# Editing a minibinder against PTS sugar transporter subunit IIA

A methionine on a surface helix is the most distinctive residue of this site on the target, PTS sugar transporter subunit IIA from Bacillaceae. The site also includes several leucines, acidic side chains and a terminal phenylalanine.

Target sequence: MMTALILAGHDQFPEGLKHTGEFISGSEAGVEICPLHSEESTDTYKEKLLSTINQMDEDAPVIVLCDLIGGTPFKAALEIARSTKKQVRIIAGINLPGLLTGIMLKDSLSVDELVKEIIKETQDSVKAF

Starting minibinder, 81 residues: MRAEINVLMRVVKEAPIKESRRRLRKRARKAIRRARRLRREGRRLGKEKEYKKIIAMDLVRAIRRAQRVSERDARRLLRER

The two are predicted to dock like this:
């Protein structure tokens, strides 16, 4: 059972991260996007995210990859996760290395294992020199 | 497997120190050959899902190892300035 990945974030962030991940991995990533545009109400955005989640296979777990903890995409994901019968996990603060880990391992790991690997790489990838 | 290989090759090609790049490319080719061998074995034994997980994790670990080499090289170069 393959985990679905949805990038949920502000403005161009989801599209930009998806495109860069596909550029680096050399393939279509199978990652969906759900951008928040400045003109969208919170209710409109939540409906859009729910629709995106419901387009995934019924039995597939979903990881919603958010840009900011506490932002509107994150809050919408949290509300949906509390009310849905689907397995929905939320990761906030995603970066490109974390997304790449998700792309590479989503077909191979359980959702719980995948969440741990994505968080680990996201955190471990930030280094000062 | 294709995504993992592409990412691995990008990391090894860009390592900061030439000697590290040569060593990492050699290791990467070996890891890729092993991954392909394991995929053929999994197909032959009817264990494709099990082998897919092993292969993916091995290649991700190879990527992370290559990145750690590049990190150490960068710190060395900055100390030697």
């Amino acid at each position: 059972m393959m985990t679905a990945l949805i990038l949920a974030g502000h403005d161009q962030f989801p599209e930009g991260l998806k495109h860069t991940g596909e550029f680096i991995s050399g393939s279509e990533a199978g990652v969906e996007i759900c951008p928040l545009h400045s003109e969208e109400s919170t209710d409109t955005y939540k409906e859009k995210l729910l629709s995106t989640i419901n387009q995934m296979d019924e039995d597939a777990p979903v990881i919603v990859l958010c840009d900011l903890i506490g932002g509107t995409p994150f809050k919408a994901a949290l509300e949906i996760a509390r009310s849905t019968k689907k397995q929905v996990r939320i990761i906030a603060g995603i970066n490109l290395p974390g997304l790449l880990t998700g792309i590479m391992l989503k077909d191979s790991l359980s959702v719980d294992e995948l969440v741990k690997e994505i968080i680990k790489e996201t955190q471990d990838s930030v280094k000062a020199f | 497997m294709r995504a993992e290989i592409n990412v691995l090759m990008r990391v090894v090609k860009e390592a900061p120190i030439k000697e590290s790049r040569r060593r990492l490319r050699k290791r990467a080719r070996k890891a890729i050959r092993r991954a392909r061998r394991l995929r053929r074995e999994g197909r032959r034994l009817g264990k494709e899902k099990e082998y897919k997980k092993i292969i993916a994790m091995d290649l991700v670990r190879a990527i992370r190892r290559a990145q750690r080499v590049s990190e150490r090289d960068a710190r060395r170069l900055l100390r030697e300035r």

All structures are predicted, and every binding outcome is computed from them rather than measured.

The binder's first helix meets target residues Phe23 to Ser25 and the methionine, Met104. Its third helix runs from target Asp107, past Met104, to Phe129. Each trial edits the current lead, the best design up to that point.

## Trial 1

The edit is binder glutamine 67 to glutamate, in the third helix, where Gln67 only grazes target Glu121. It is predicted to boost binding, and the variant becomes the current lead. Glu67 sits near the like-charged Glu121, which does not explain the gain. The benefit may be indirect: binder Arg64 gains a hydrogen bond to target Thr101, packs against Glu121 and leaves the vicinity of target Lys120. Binder Arg10 trades its hydrogen bonds to the target backbone for packing against target Phe23.

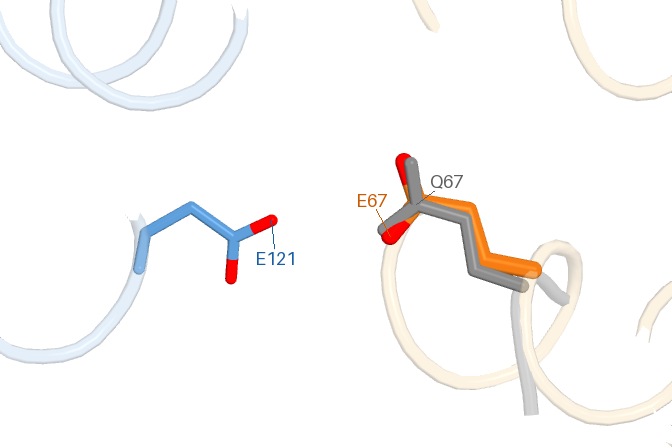
Glutamine 67 to glutamate beside target Glu121, with the old side chain gray, the new one orange and the target blue. These views use one predicted model apiece and draw its polar contacts as dashes; some don't hold up in repeat predictions, and the text doesn't count them.

## Trial 2

Two third-helix edits come together: methionine 57 to asparagine and arginine 64 to isoleucine. Met57 rests on target Leu105 and Leu109, while Arg64 bonds to target Thr101 and Glu121. The pair is predicted to diminish binding greatly. No reliable pose emerges, but removing both a hydrophobic contact and a salt bridge is a plausible cause.

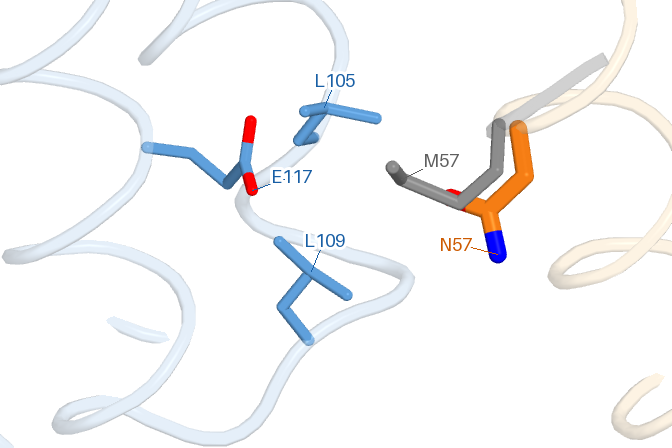
Methionine 57 to asparagine, with target Leu105, Leu109 and Glu117.

## Trial 3

This trial changes valine 7 to methionine in the binder's first helix, where Val7 lies against target Ser25 and Met104. Predicted binding diminishes. Met7 keeps Met104 and reaches target Leu100 but leaves Ser25, and binder Arg10 loses target Phe23. A longer side chain may unsettle the seating of this helix.

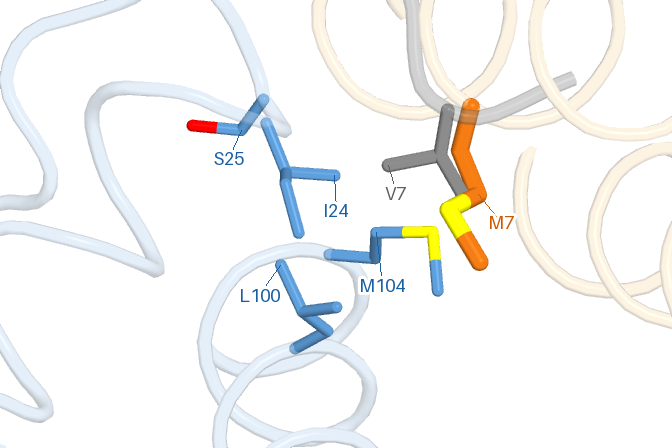
Valine 7 to methionine amid target Ile24, Ser25, Leu100 and Met104.

## Trial 4

The edits are alanine 3 to proline and glutamate 4 to glutamine. Binder Ala3 skims target Ser25, Ile103 and Met104, and Glu4 leans on Met104. Together they are predicted to boost binding, and both are carried forward. Gln4 adds a hydrogen bond to the Met104 backbone, plausibly because its amide supplies a donor that glutamate lacks. Pro3 keeps the same light contacts, and proline is often tolerated near the start of a helix.

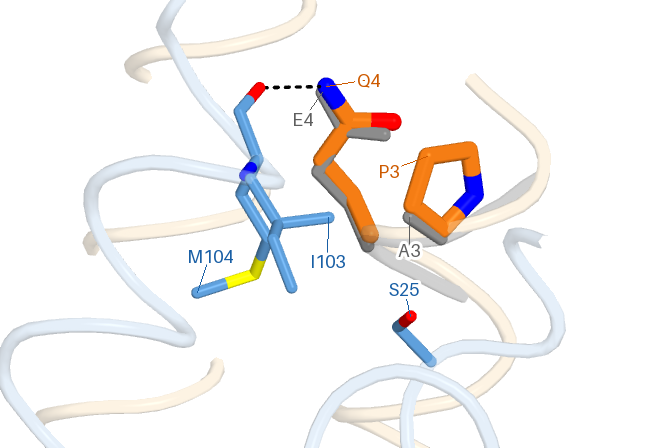
Alanine 3 to proline and glutamate 4 to glutamine, with target Ser25, Ile103 and Met104.

## Trial 5

Arginine 10 to glutamine is paired with arginine 27 to glutamate. Binder Arg10 lies across target Phe23 and Ile24, whereas Arg27, in the second helix, has no lasting target contact. Predicted binding is essentially unchanged, so the current lead stays. Gln10 retains only Ile24 and Glu27 remains off the interface, suggesting that the Phe23 contact is dispensable unless the edits offset each other.

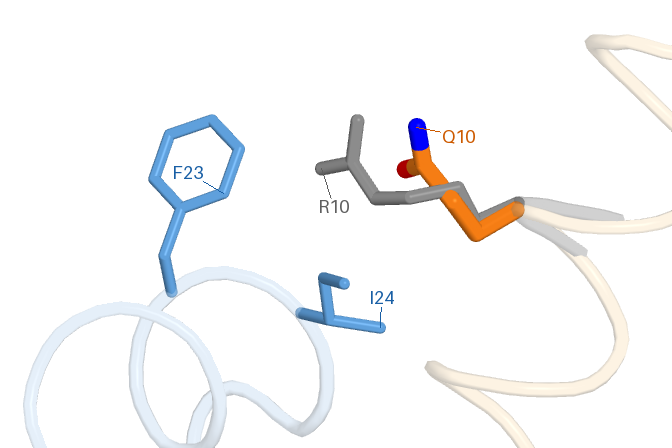
Arginine 10 to glutamine beside target Phe23 and Ile24.

## Trial 6

The third helix receives lysine 53 to histidine and alanine 74 to tryptophan. Lys53 touches target Leu109 and forms a salt bridge with Glu113, while Ala74 meets target Phe129. A steep fall in binding is predicted. His53 exchanges its contacts for a hydrogen bond to the target Ser108 backbone, Trp74 stays on Phe129, and binder Val7 loses target Ser25. The missing salt bridge, the added bulk or both could be responsible.

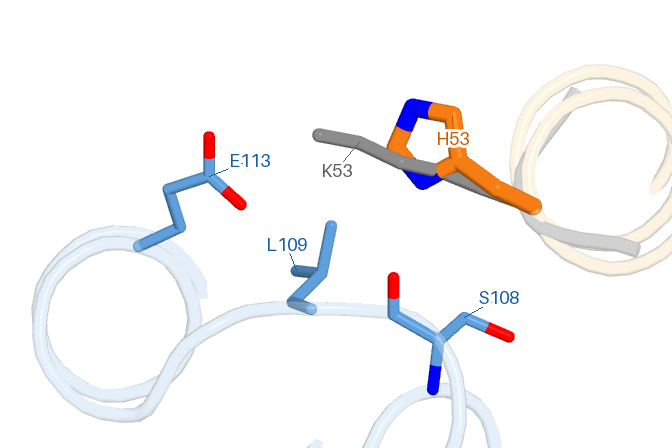
Lysine 53 to histidine, with target Ser108, Leu109 and Glu113.

## Trial 7

Lysine 52 to serine accompanies glutamate 71 to valine. Binder Lys52 pairs with target Asp107, and Glu71 pairs with target Lys127 while touching Phe129. These edits are predicted to diminish binding. Ser52 merely brushes target Ser108 and Val71 keeps only Phe129, so the lost salt bridges are a likely cause. Binder Arg64 and Arg75 also lose their hydrogen bonds to the target.

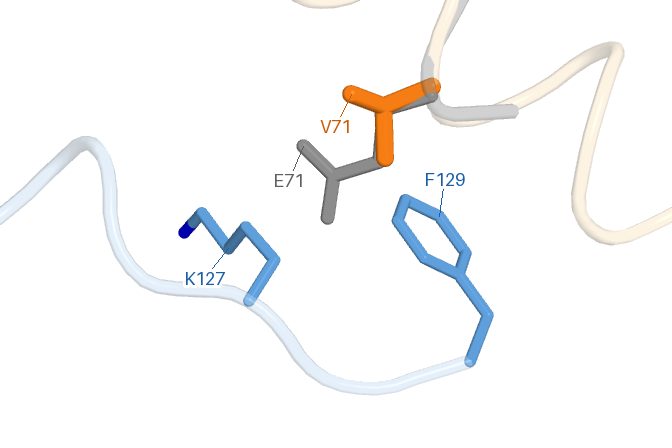
Glutamate 71 to valine beside target Lys127 and Phe129.

## Trial 8

Here the edits are isoleucine 17 to valine, in a binder loop off the interface, and lysine 52 to histidine, at the salt bridge with target Asp107. Binding is expected to diminish. Val17 makes no steady contact, while His52 sits against target Asp107 and Ser108 and hydrogen-bonds to the latter. Histidine is mostly neutral, so these contacts probably cannot replace the charge pair.

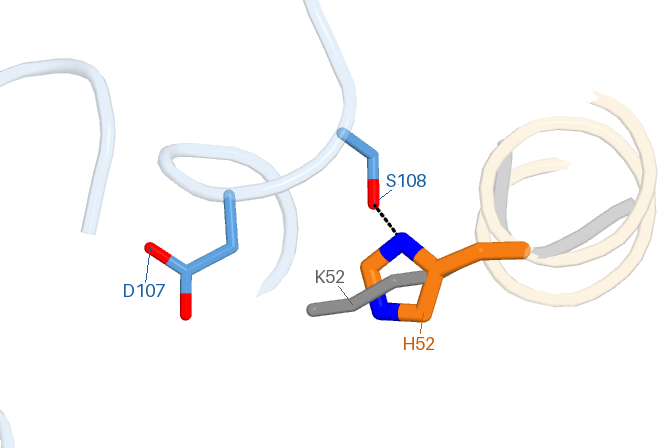
Lysine 52 to histidine beside target Asp107 and Ser108.

## Trial 9

The single edit is arginine 65 to lysine, at a third-helix position with no persistent target contact. Predicted binding holds about level, and the edit is not kept. Lys65 also stays clear of the target and preserves the charge, which likely explains the result.

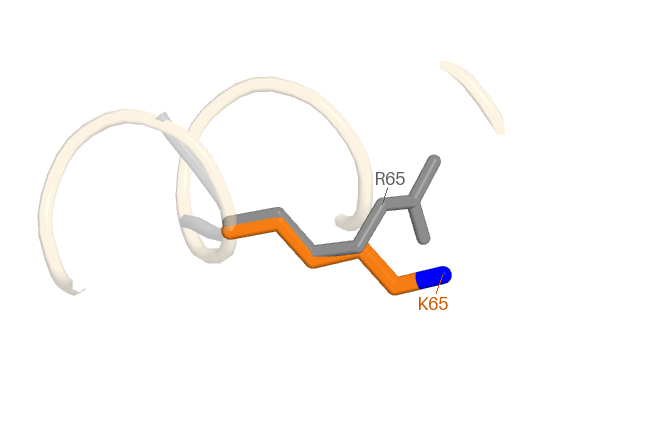
Arginine 65 to lysine, with no target residue near enough to draw.

## Trial 10

Arginine 27 to glutamate returns, now with leucine 78 to serine. Binder Arg27 is off the interface, and Leu78, late in the third helix, rests on target Phe129. The combination is predicted to boost binding and becomes the current lead. Glu27 has no steady contact and Ser78 scarcely reaches Phe129, so the contacts do not explain the gain. Neither edit is tested alone.

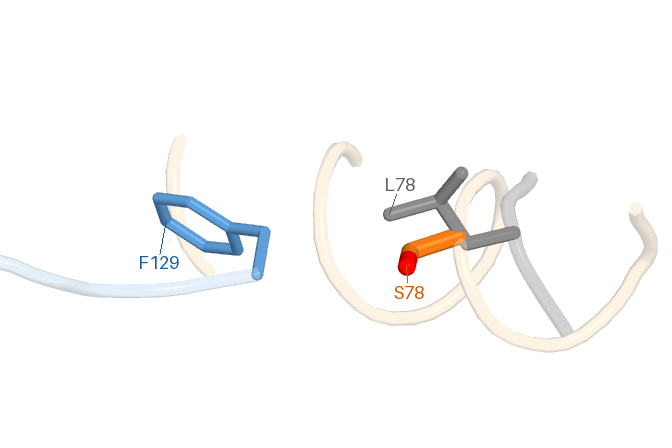
Leucine 78 to serine beside target Phe129.

## Trial 11

This trial combines valine 60 to tryptophan with arginine 75 to tryptophan. Binder Val60 nestles against target Met104 and Leu105, while Arg75 touches target Phe129 and hydrogen-bonds to the Ala128 backbone. Predicted binding diminishes sharply, and the binder cannot be placed with confidence. An indole ring may be too large for position 60, although losing Arg75 could also matter.

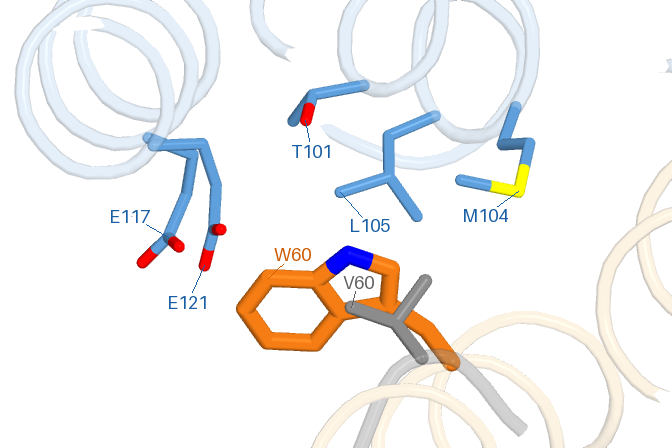
Valine 60 to tryptophan amid target Thr101, Met104, Leu105, Glu117 and Glu121.

## Trial 12

The edit is alanine 56 to phenylalanine, in the third helix, where Ala56 lightly touches target Met104, Leu105 and Ser108. On its own, it is predicted to diminish binding greatly. Phe56 packs only against Ser108, suggesting that the ring finds no room beside the hydrophobic residues and hinders the helix's close approach.

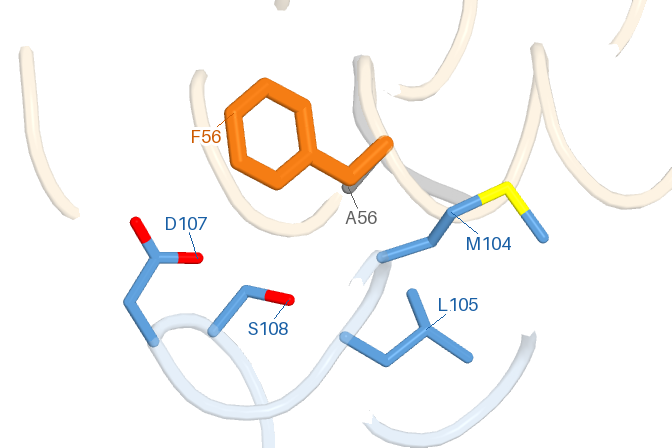
Alanine 56 to phenylalanine, with target Met104, Leu105, Asp107 and Ser108.

## Trial 13

Lysine 52 to asparagine is combined with alanine 56 to methionine. Binder Lys52 pairs with target Asp107, and Ala56 grazes target Met104, Leu105 and Ser108. A large loss of binding is predicted, with no dependable pose to inspect. Removing the charge at 52 and crowding position 56 would each fit the earlier trials.

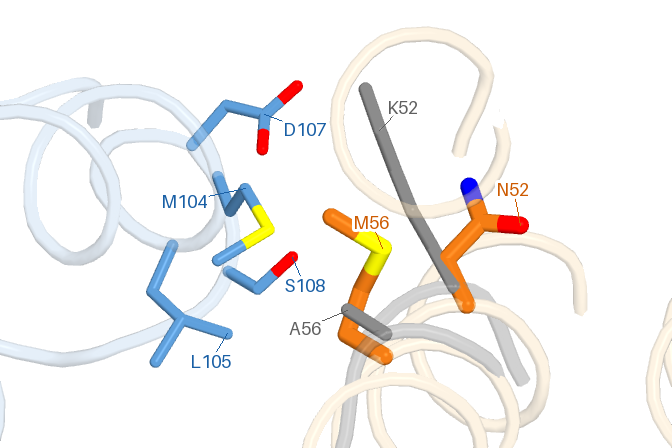
Lysine 52 to asparagine and alanine 56 to methionine, laid onto the earlier design's pose, with target Met104, Leu105, Asp107 and Ser108.

## Trial 14

The edits are arginine 10 to methionine and lysine 53 to glutamate. Binder Arg10 covers target Phe23 and Ile24, while Lys53 lies along target Ser108 and Leu109 and pairs with Glu113. They are predicted to diminish binding severely. Met10 keeps only Ile24, and Glu53 only Ser108. Since trial 5 tolerates a similar loss at position 10, the charge reversal near Glu113 is the likelier cause, though it is not isolated.

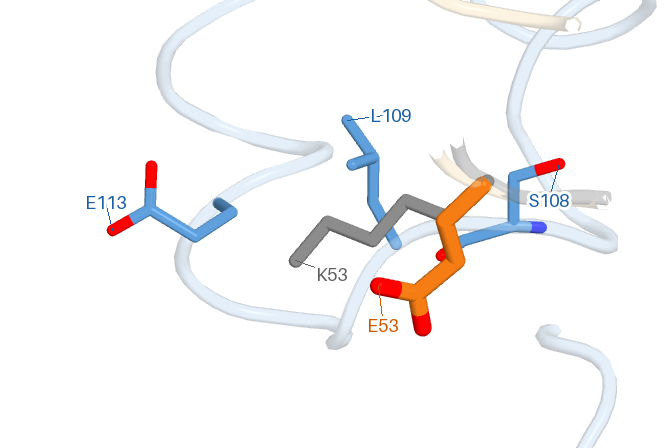
Lysine 53 to glutamate, with target Ser108, Leu109 and Glu113.

## Trial 15

Proline 3 to alanine comes with serine 78 to asparagine. Binder Pro3 skims target Ser25, Ile103 and Met104, and Ser78 skims target Phe129. Predicted binding is much the same, and the current lead stands. Both replacements keep these faint contacts. This hints that Gln4 matters more than Pro3 in trial 4.

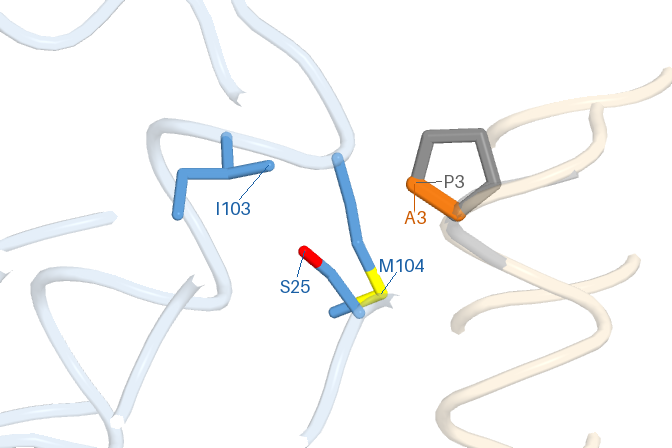
Proline 3 to alanine, with target Ser25, Ile103 and Met104.

## Trial 16

This trial changes valine 7 to leucine and valine 60 to methionine. Both binder valines touch target Met104, with Val7 also on target Ser25 and Val60 on target Leu105. Binding is predicted to diminish greatly. Leu7 loses Ser25, Met60 keeps both partners, and binder Arg64 shifts from target Thr101 toward Glu117 and Lys120. Although still hydrophobic, the larger side chains may disturb a snug fit.

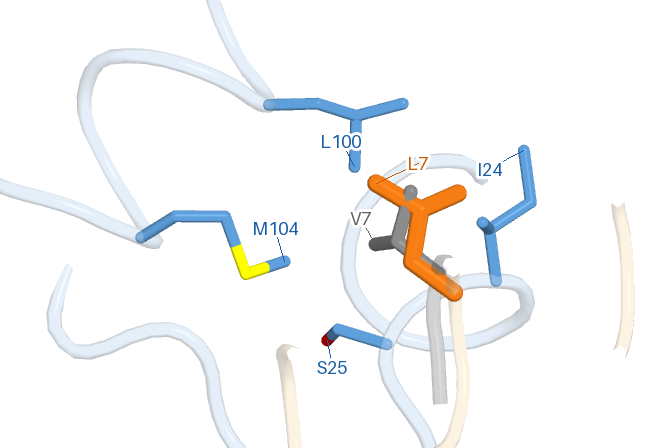
Valine 7 to leucine amid target Ile24, Ser25, Leu100 and Met104.

## Trial 17

Glutamine 4 to valine is paired with valine 60 to alanine. Binder Gln4 hydrogen-bonds to the target Met104 backbone, and Val60 contacts Met104 and Leu105. Predicted binding falls steeply. Val4 touches Met104 without the hydrogen bond, and Ala60 reaches only Leu105. Binder Arg10 and Arg64 lose target Phe23 and Thr101, respectively. Both edits plausibly loosen the fit around Met104.

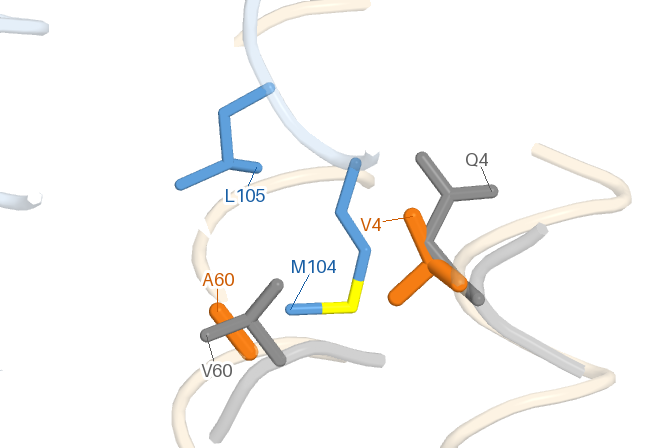
Glutamine 4 to valine and valine 60 to alanine, with target Met104 and Leu105.

## Trial 18

The edits are valine 7 to tyrosine and alanine 74 to glutamate. Binder Val7 sits against target Ser25 and Met104, and Ala74 against target Phe129. The pair is predicted to diminish binding. Tyr7 reaches target Ile24, Leu100 and Met104 but, like methionine and leucine here, gives up Ser25. Glu74 hardly meets Phe129, so either loss may contribute.

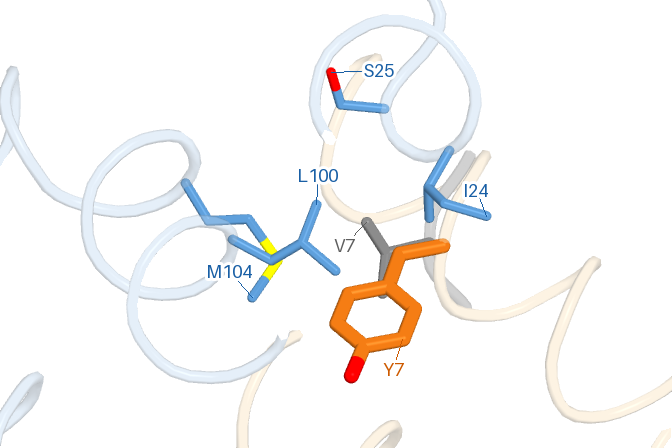
Valine 7 to tyrosine amid target Ile24, Ser25, Leu100 and Met104.

## Trial 19

Alanine 56 to glycine accompanies glutamate 67 to lysine. Binder Ala56 brushes target Met104, Leu105 and Ser108, and Glu67 lies near target Glu121. Little change in binding is predicted, and neither edit is kept. Lys67 forms a salt bridge with Glu121, and binder Met57 and Arg64 gain contacts with target Glu117. However, Gly56 brushes only Leu105, and Arg64 loses its bond to target Thr101. These effects, along with glycine's low helix propensity, may cancel.

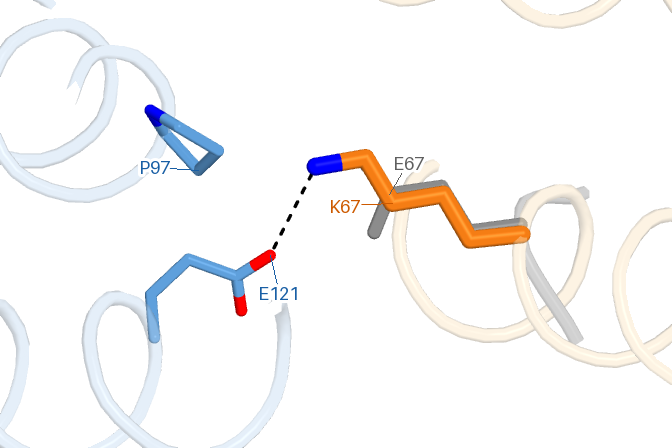
Glutamate 67 to lysine, with target Pro97 and Glu121.

## The best design and what the target favors

The best design comes from trial 10 and is predicted to bind far better than the start, with a confidently modelled interface. It carries Pro3, Gln4, Glu27, Glu67 and Ser78.

Final sequence: MRPQINVLMRVVKEAPIKESRRRLRKEARKAIRRARRLRREGRRLGKEKEYKKIIAMDLVRAIRRAERVSERDARRLSRER

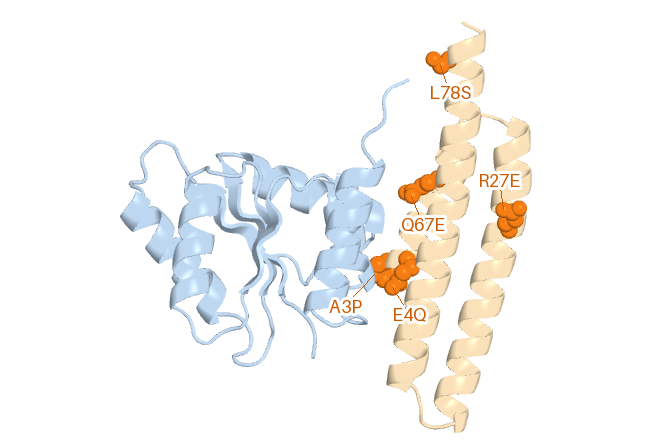
The final complex, with the target pale blue, the binder pale orange and side chains that differ from the start as orange spheres.

The predictions favor a close hydrophobic fit around target Met104 and Leu105, supplied by binder Val7, Met57, Val60 and Ile63, with a small residue at 56. Amides at binder positions 4 and 6 add hydrogen bonds to the target backbone.

Around this core, they favor positive side chains facing the target's acids: binder Lys52 for Asp107, Lys53 for Glu113, and Arg64 for Glu121 and the nearby Thr101. Binder Glu71 pairs with target Lys127 and joins Ala74 and Arg75 around target Phe129, while binder position 78 can be polar.

The predictions disfavor extra bulk at binder positions 7 and 56. On the evidence of paired edits, they also disfavor enlarging or shrinking Val60 and giving up the salt bridges at 52, 53, 64 or 71.